Client: A tryptophan stands out on the helical surface of this site. The target is a carboxymuconolactone decarboxylase family protein from Rhizobium sp.

Target sequence: MTRRFDILKDCRDSLAAIAALDRFIDFSGLNDGLVALVSLRISELDGSLPSIAHYTERALEMGKSAQWVASVATWRKSSIYTPVEQAVLEFTDYIAINRGEVTDYAYDALRHLFIPSDIAKLVLAIGAARMWCQLAHLAKTDPHTNRRSRDTFTPRSPSF

Starting 63-residue minibinder: SYRRYRRRRRLFIDFLERLAELDDEEARKLVAEFKEKLKRLDEESGSSSAGTIAFIDVLFGNN

Predicted structure:
């Protein structure tokens, strides 16, 4: 299979900038659970199966439950998210879906929980996750790249 | 665990920074080495990086 876009070949000189954004978010002081939350939410919204798999693993590694991860895609129907998580998910949806339009109401709700510099960090984290989703979509490969194994393992001699 | 999460996140960012410094041949070697490193860490901790490895394969794989 020939890939149409290869980051190592076509985007090498930009990798430093991409890494710097992820490094900044890592050093930003923003709560890692919230970074994971927006990253997974964006991956679900953008339909990026590789990103969903990656950010699901990171959330589970952090100690989030399987229910927490599974509920992100339909978070409005779930009762497990804290008020802070709900506000962050709402903000993420405004940024990702409504052409970036954030109502005064949504912004004011966030300001009750975060100072403006933290809101800026949330915007950067959302943007970073979306950028990774977009790069993965552009790199488009076999739809089954996220499957564990297609190799039908057949022992060289059945040992039943 | 949170500490394992932090370690792996930083390893991934370090990996990206190193890729940016390498030519194509060395970068592809680093991709393979990093995937093997994740597999070894999984064995040590009983965890799985299968999703992250698939993510790396989509982004950086050549086939």
């Amino acid at each position: 299979m020939t890939r149409r876009f290869d980051i190592l070949k076509d985007c090498r000189d930009s990798l430093a900038a991409i890494a710097a954004l992820d490094r900044f978010i890592d050093f930003s002081g923003l709560n890692d659970g919230l970074v994971a939350l927006v990253s997974l939410r964006i991956s679900e919204l953008d339909g990026s199966l590789p990103s969903i798999a990656h950010y699901t693993e990171r959330a589970l590694e952090m100690g989030k439950s399987a229910q927490w991860v599974a509920s992100v895609a339909t978070w409005r129907k779930s009762s497990i998210y804290t008020p802070v998580e709900q506000a962050v998910l709402e903000f993420t949806d405004y940024i990702a879906i409504n052409r970036g339009e954030v109502t005064d109401y949504a912004y004011d709700a966030l300001r009750h929980l975060f100072i403006p510099s933290d809101i800026a960090k949330l915007v950067l984290a959302i943007g970073a996750a979306r950028m990774w989703c977009q790069l993965a979509h552009l790199a488009k490969t076999d739809p089954h790249t996220n499957r564990r194994s297609r190799d039908t393992f057949t022992p060289r001699s059945p040992s039943f | 665990s949170y500490r394992r999460y932090r370690r792996r996140r930083r390893l991934f960012i370090d990996f990206l920074e190193r890729l940016a410094e390498l030519d194509d041949e060395e970068a592809r070697k680093l991709v393979a080495e990093f995937k093997e490193k994740l597999k070894r860490l999984d064995e040590e901790s009983g965890s799985s990086s299968a999703g992250t490895i698939a993510f790396i394969d989509v982004l950086f794989g050549n086939n």

How does the binder sit?

Consultant: Every structure and binding outcome here is computed, with nothing measured. The binder's first and third helices meet that tryptophan, target Trp132, while its second lies by target Leu8. Each candidate is compared with the reference, the best design so far.

Client: What do R8H and R28A, in the first and second helices, do?

Consultant: The prediction is level. At binder position 8, a hydrogen bond replaces the salt bridge to target Glu61. Ala28 loses the bridge to target Asp6 and most contact with Leu8. Neither bridge appears essential, and the reference stays.

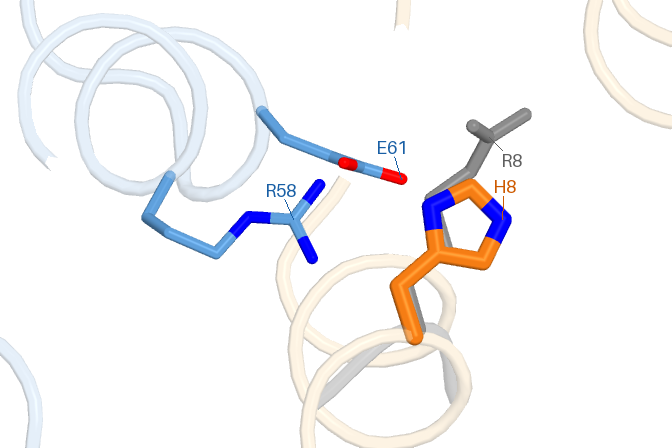
R8H near target Arg58 and Glu61, with the old side chain gray, the new one orange and target residues blue. Dashes in these pictures mark polar contacts in a single prediction; the text follows the consensus of the predictions, so the two can differ.

Client: And R9K, in the first helix?

Consultant: It ties by the score and is not kept. Lysine preserves the salt bridges to target Asp26 and Asp32 and no longer crowds Arg58, so either positive side chain seems to serve.

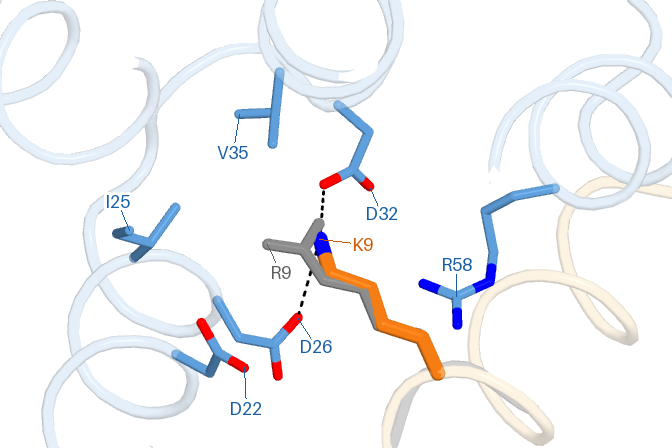
R9K with target Asp26, Asp32 and Arg58.

Client: What about D24E, at the start of the second helix?

Consultant: It comes out ahead in the prediction and becomes the reference. Binder Asp24 bridges to target Arg12, whereas the longer glutamate rests against Lys9, near the like-charged Asp6. That packing may help, but the contacts don't clearly explain the gain.

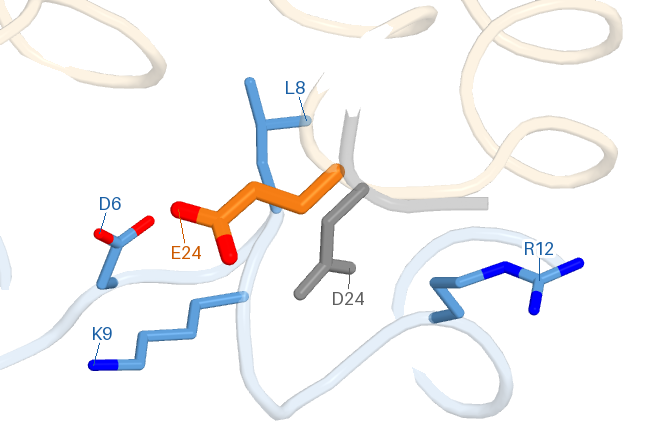
D24E with target Asp6, Lys9 and Arg12.

Client: How do F12Q and G51L fare, in the first and third helices?

Consultant: This candidate is a far poorer predicted binder. The pose shifts: binder position 12 leaves target His54 for Glu44 and Ile52, and position 51 gives up its backbone hydrogen bond to target Glu57 for contact with Ile7 and Ala139. Lost aromatic packing or added bulk could be responsible.

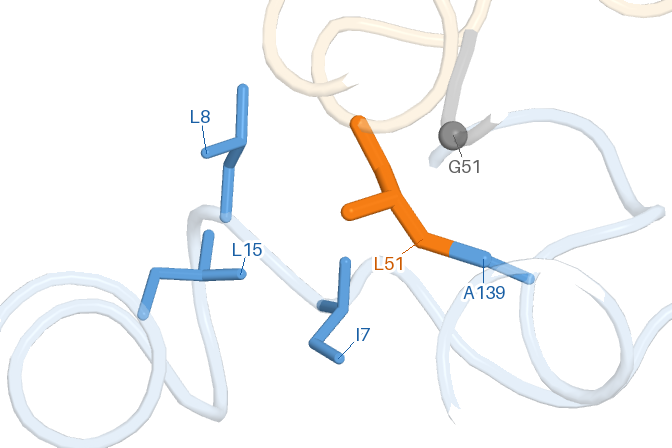
G51L with target Ile7 and Ala139, the old binder laid onto the new pose.

Client: Take E17D with V58L, in those same helices.

Consultant: The pair falls behind in the prediction. Binder Asp17 still bridges to target Arg23, and Leu58 keeps valine's contacts while adding target Ala139. Binder Arg9 switches from target Asp32 to Asp22, but no clear cause emerges.

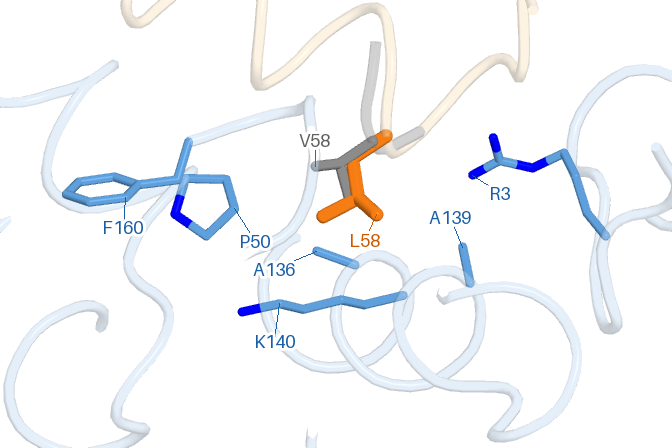
V58L with target Pro50, Ala136 and Ala139.

Client: What happens at the chain ends with S1V and N63G?

Consultant: The result is inferior by the score. Val1 lacks serine's backbone hydrogen bond to target Glu61, and Gly63 loses a faint contact with target Arg3. The hydrogen bond may matter, though neither mutation is isolated.

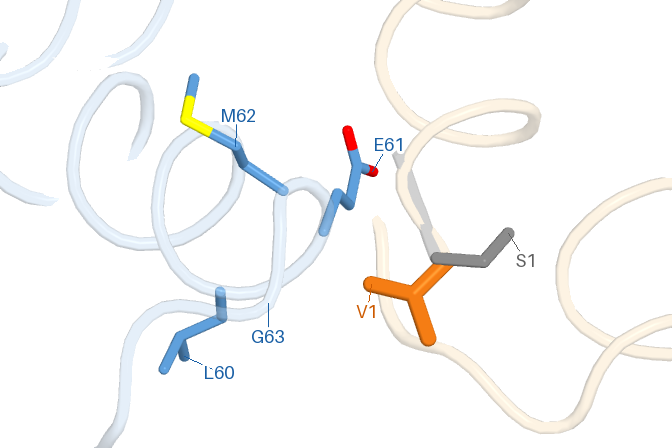
S1V with target Glu61, Met62 and Gly63.

Client: And R8K, in the first helix?

Consultant: Predicted binding is about the same, so the reference stands. Lysine keeps arginine's salt bridge to target Glu61, as its charge would suggest.

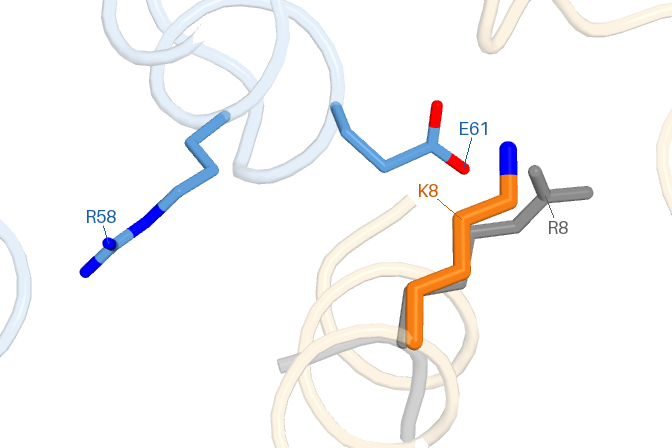
R8K with target Arg58 and Glu61.

Client: Suppose R28A comes with S49G, just before the third helix.

Consultant: That makes a poorer predicted binder. Ala28 again loses the bridge to target Asp6, and Gly49 gains a backbone hydrogen bond to target Glu57 while binder Ala50 loses its own. R28A was tolerated earlier, so glycine's flexibility is a suspect, although the accompanying residues differ.

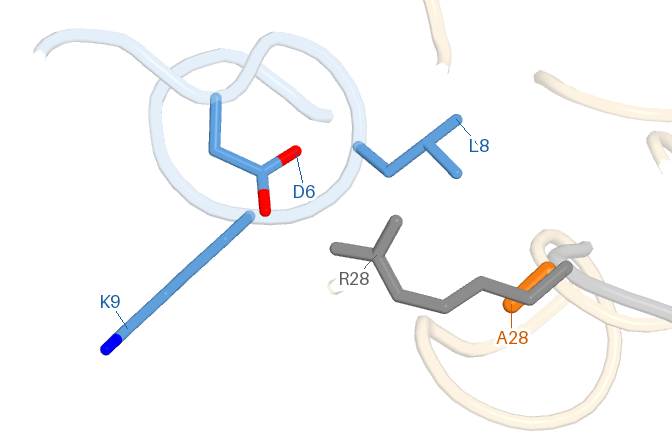
R28A with target Asp6, Leu8 and Lys9.

Client: What of F12N with L22F, in the loop after the first helix?

Consultant: They come out far behind in the prediction. In the reference, binder Phe12 lies against target His54, and Leu22's backbone bonds to target Arg12. This candidate has no reliable pose to compare. Both polar replacements of Phe12 accompany large losses, hinting that its ring matters, but neither comes alone.

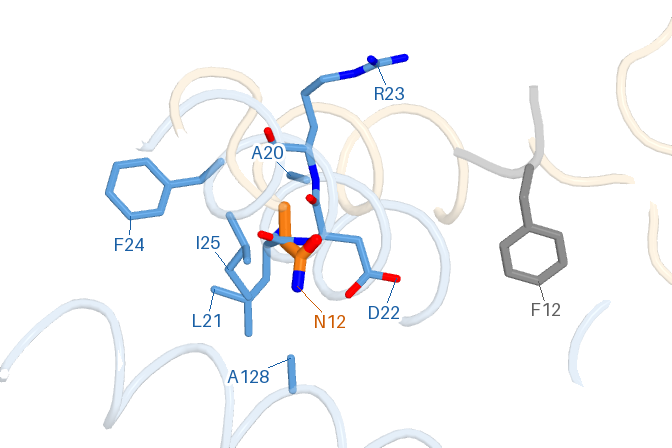
F12N with target Asp22, Arg23 and Phe24, the variant laid onto the earlier design's pose.

Client: How is R9K now that the binder has Glu24?

Consultant: It is again level by the score and is left out. Like arginine, lysine bridges to target Asp26 and Asp32.

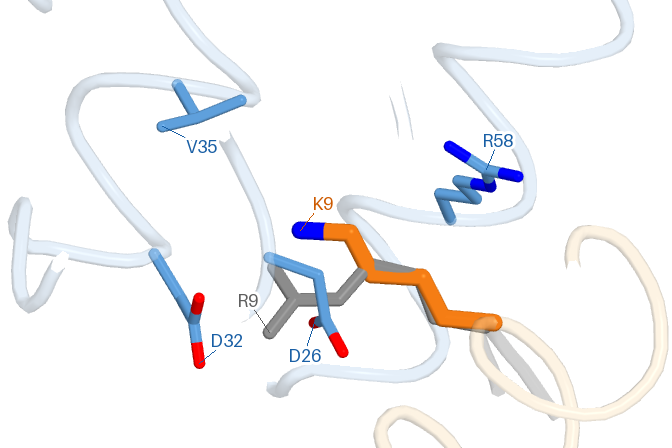
R9K with target Asp26 and Asp32.

Client: And A27R, in the second helix?

Consultant: This mutation is inferior by the score. Arginine keeps alanine's packing on target Leu8 and adds a hydrogen bond to its backbone, but brings positive charge close to target Arg12. Repulsion plausibly outweighs the new bond.

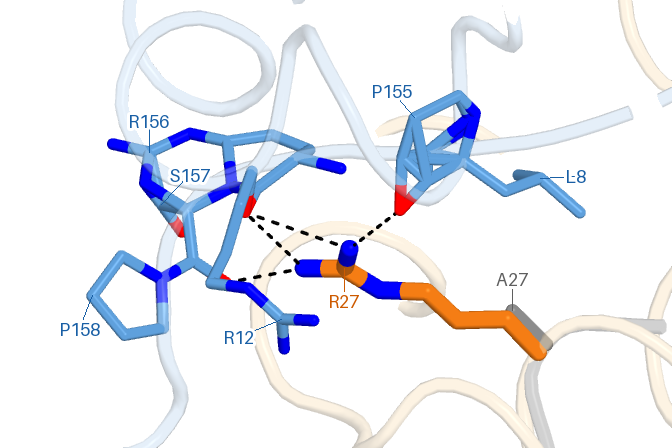
A27R with target Leu8 and Arg12.

Client: What does D14I do in the first helix?

Consultant: The prediction hardly moves, and the reference remains. Isoleucine only grazes target Arg23, where aspartate forms a salt bridge. Binder Glu17 also pairs with that arginine, perhaps making the bridge dispensable.

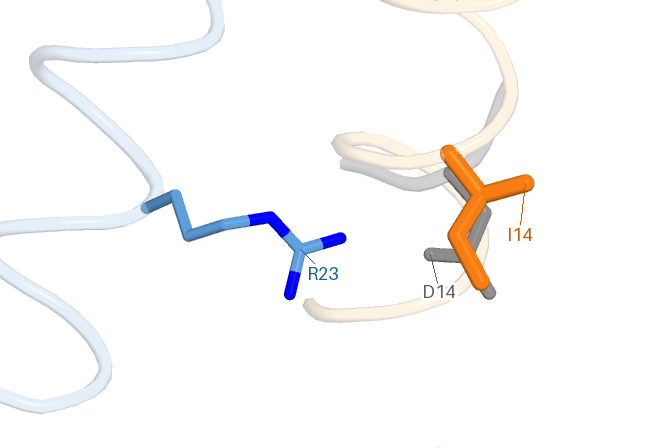
D14I with target Arg23.

Client: How about V31E, in the second helix?

Consultant: It ends up behind in the prediction. Both side chains merely brush target Leu8, so direct contacts explain little. A charge may be unwelcome beside that hydrophobic residue.

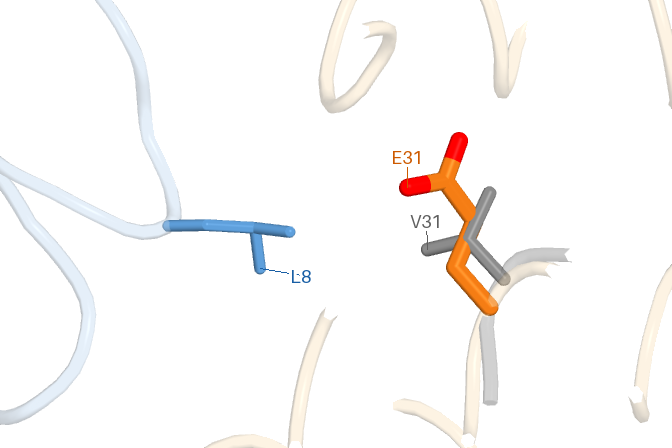
V31E with target Leu8.

Client: Consider E24L with D57H, in the second and third helices.

Consultant: Together they are far inferior by the score. In the reference, binder Glu24 rests on target Lys9 and Asp57 lightly touches target Arg3. Both acids disappear from beside positive residues, which may hurt, but no trustworthy pose is available to show it.

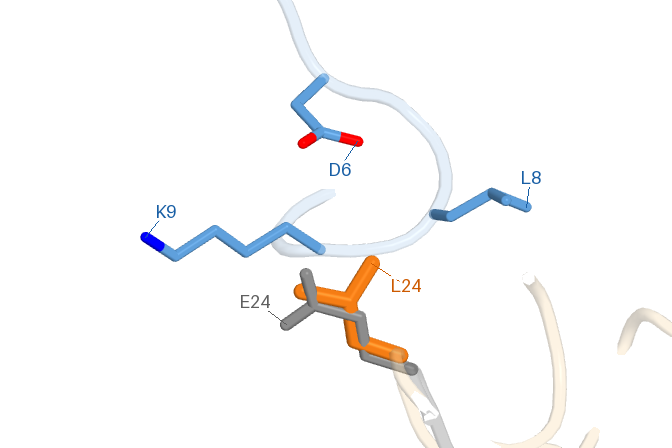
E24L with target Asp6, Leu8 and Lys9, the variant laid onto the earlier design's pose.

Client: What about G51A and L59I, both in the third helix?

Consultant: This candidate is a better predicted binder and becomes the reference. Ala51 keeps the backbone hydrogen bond to target Glu57 and adds packing against Ala53 and Glu57. Ile59, like leucine, contacts target Trp132, Leu135 and Ala136, and binder Phe12 now reaches Trp132 too. Alanine may fill a small gap and steady the helix, but the credit belongs to the pair.

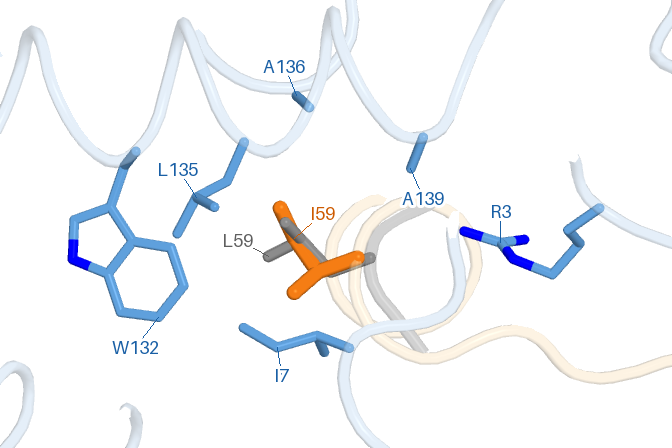
L59I with target Trp132, Leu135 and Ala136.

Client: And Y5K with L16Y, in the first helix?

Consultant: The prediction puts them far behind. Binder Tyr5 lies against target Asp32, Arg58, Glu61 and Met62, while lysine finds no lasting contact. The pose shifts, and binder position 16 leaves target Ala19 and Trp132 for Glu44, Ile52 and Ala70. Removing one ring or fitting in another could be the cause.

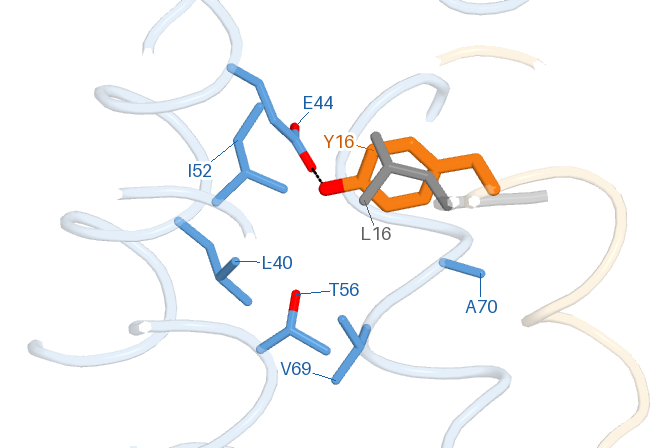
L16Y with target Glu44, Ile52 and Ala70, the old binder laid onto the new pose.

Client: What does S48N do, in the loop before the third helix?

Consultant: It is about even by the score and is not adopted. Serine and asparagine both just skim target Glu57, leaving little to change.

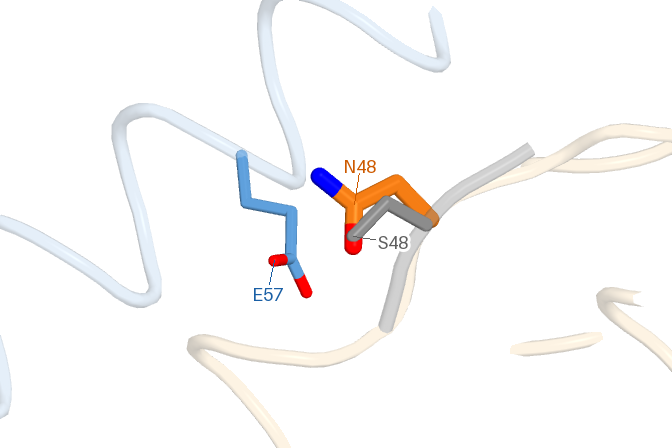
S48N with target Glu57.

Client: Which design is best overall?

Consultant: The one carrying D24E, G51A and L59I. It is a far better predicted binder than the start, with a confidently modelled interface.

Final sequence: SYRRYRRRRRLFIDFLERLAELDEEEARKLVAEFKEKLKRLDEESGSSSAATIAFIDVIFGNN

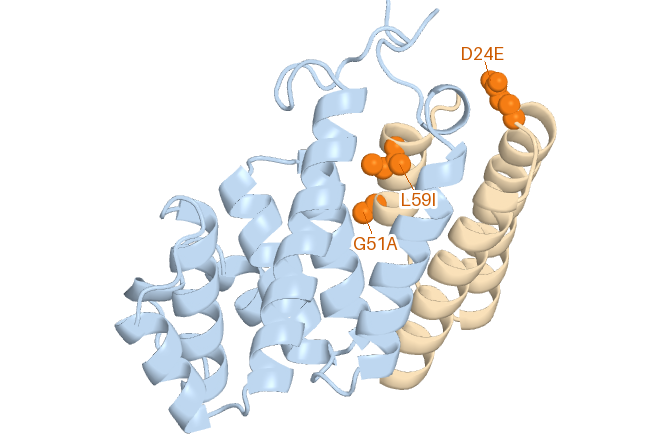
The final complex, with the target pale blue, the binder pale orange and side chains that differ from the start as orange spheres.

Client: So what does this target want from a binder?

Consultant: The predictions favor hydrophobic cover for target Trp132, supplied by binder Phe12, Leu16, Phe55 and Ile59, with binder Val58 and Phe60 packing nearby. They favor a small residue at binder position 51, where the start of the third helix offers backbone hydrogen bonds to target Glu57. Binder Tyr5 gives broad aromatic contact around target Arg58 and Met62, either arginine or lysine at position 9 suits target Asp26 and Asp32, and glutamate is preferred to aspartate at position 24. Binder positions 8, 14 and 48 tolerate the replacements tried.

Avoid arginine at binder position 27, near target Arg12, and glutamate at position 31. Paired mutations also argue, less directly, against making Phe12 polar, replacing Tyr5, enlarging positions 16 or 51, or removing the binder's acids at 24 and 57.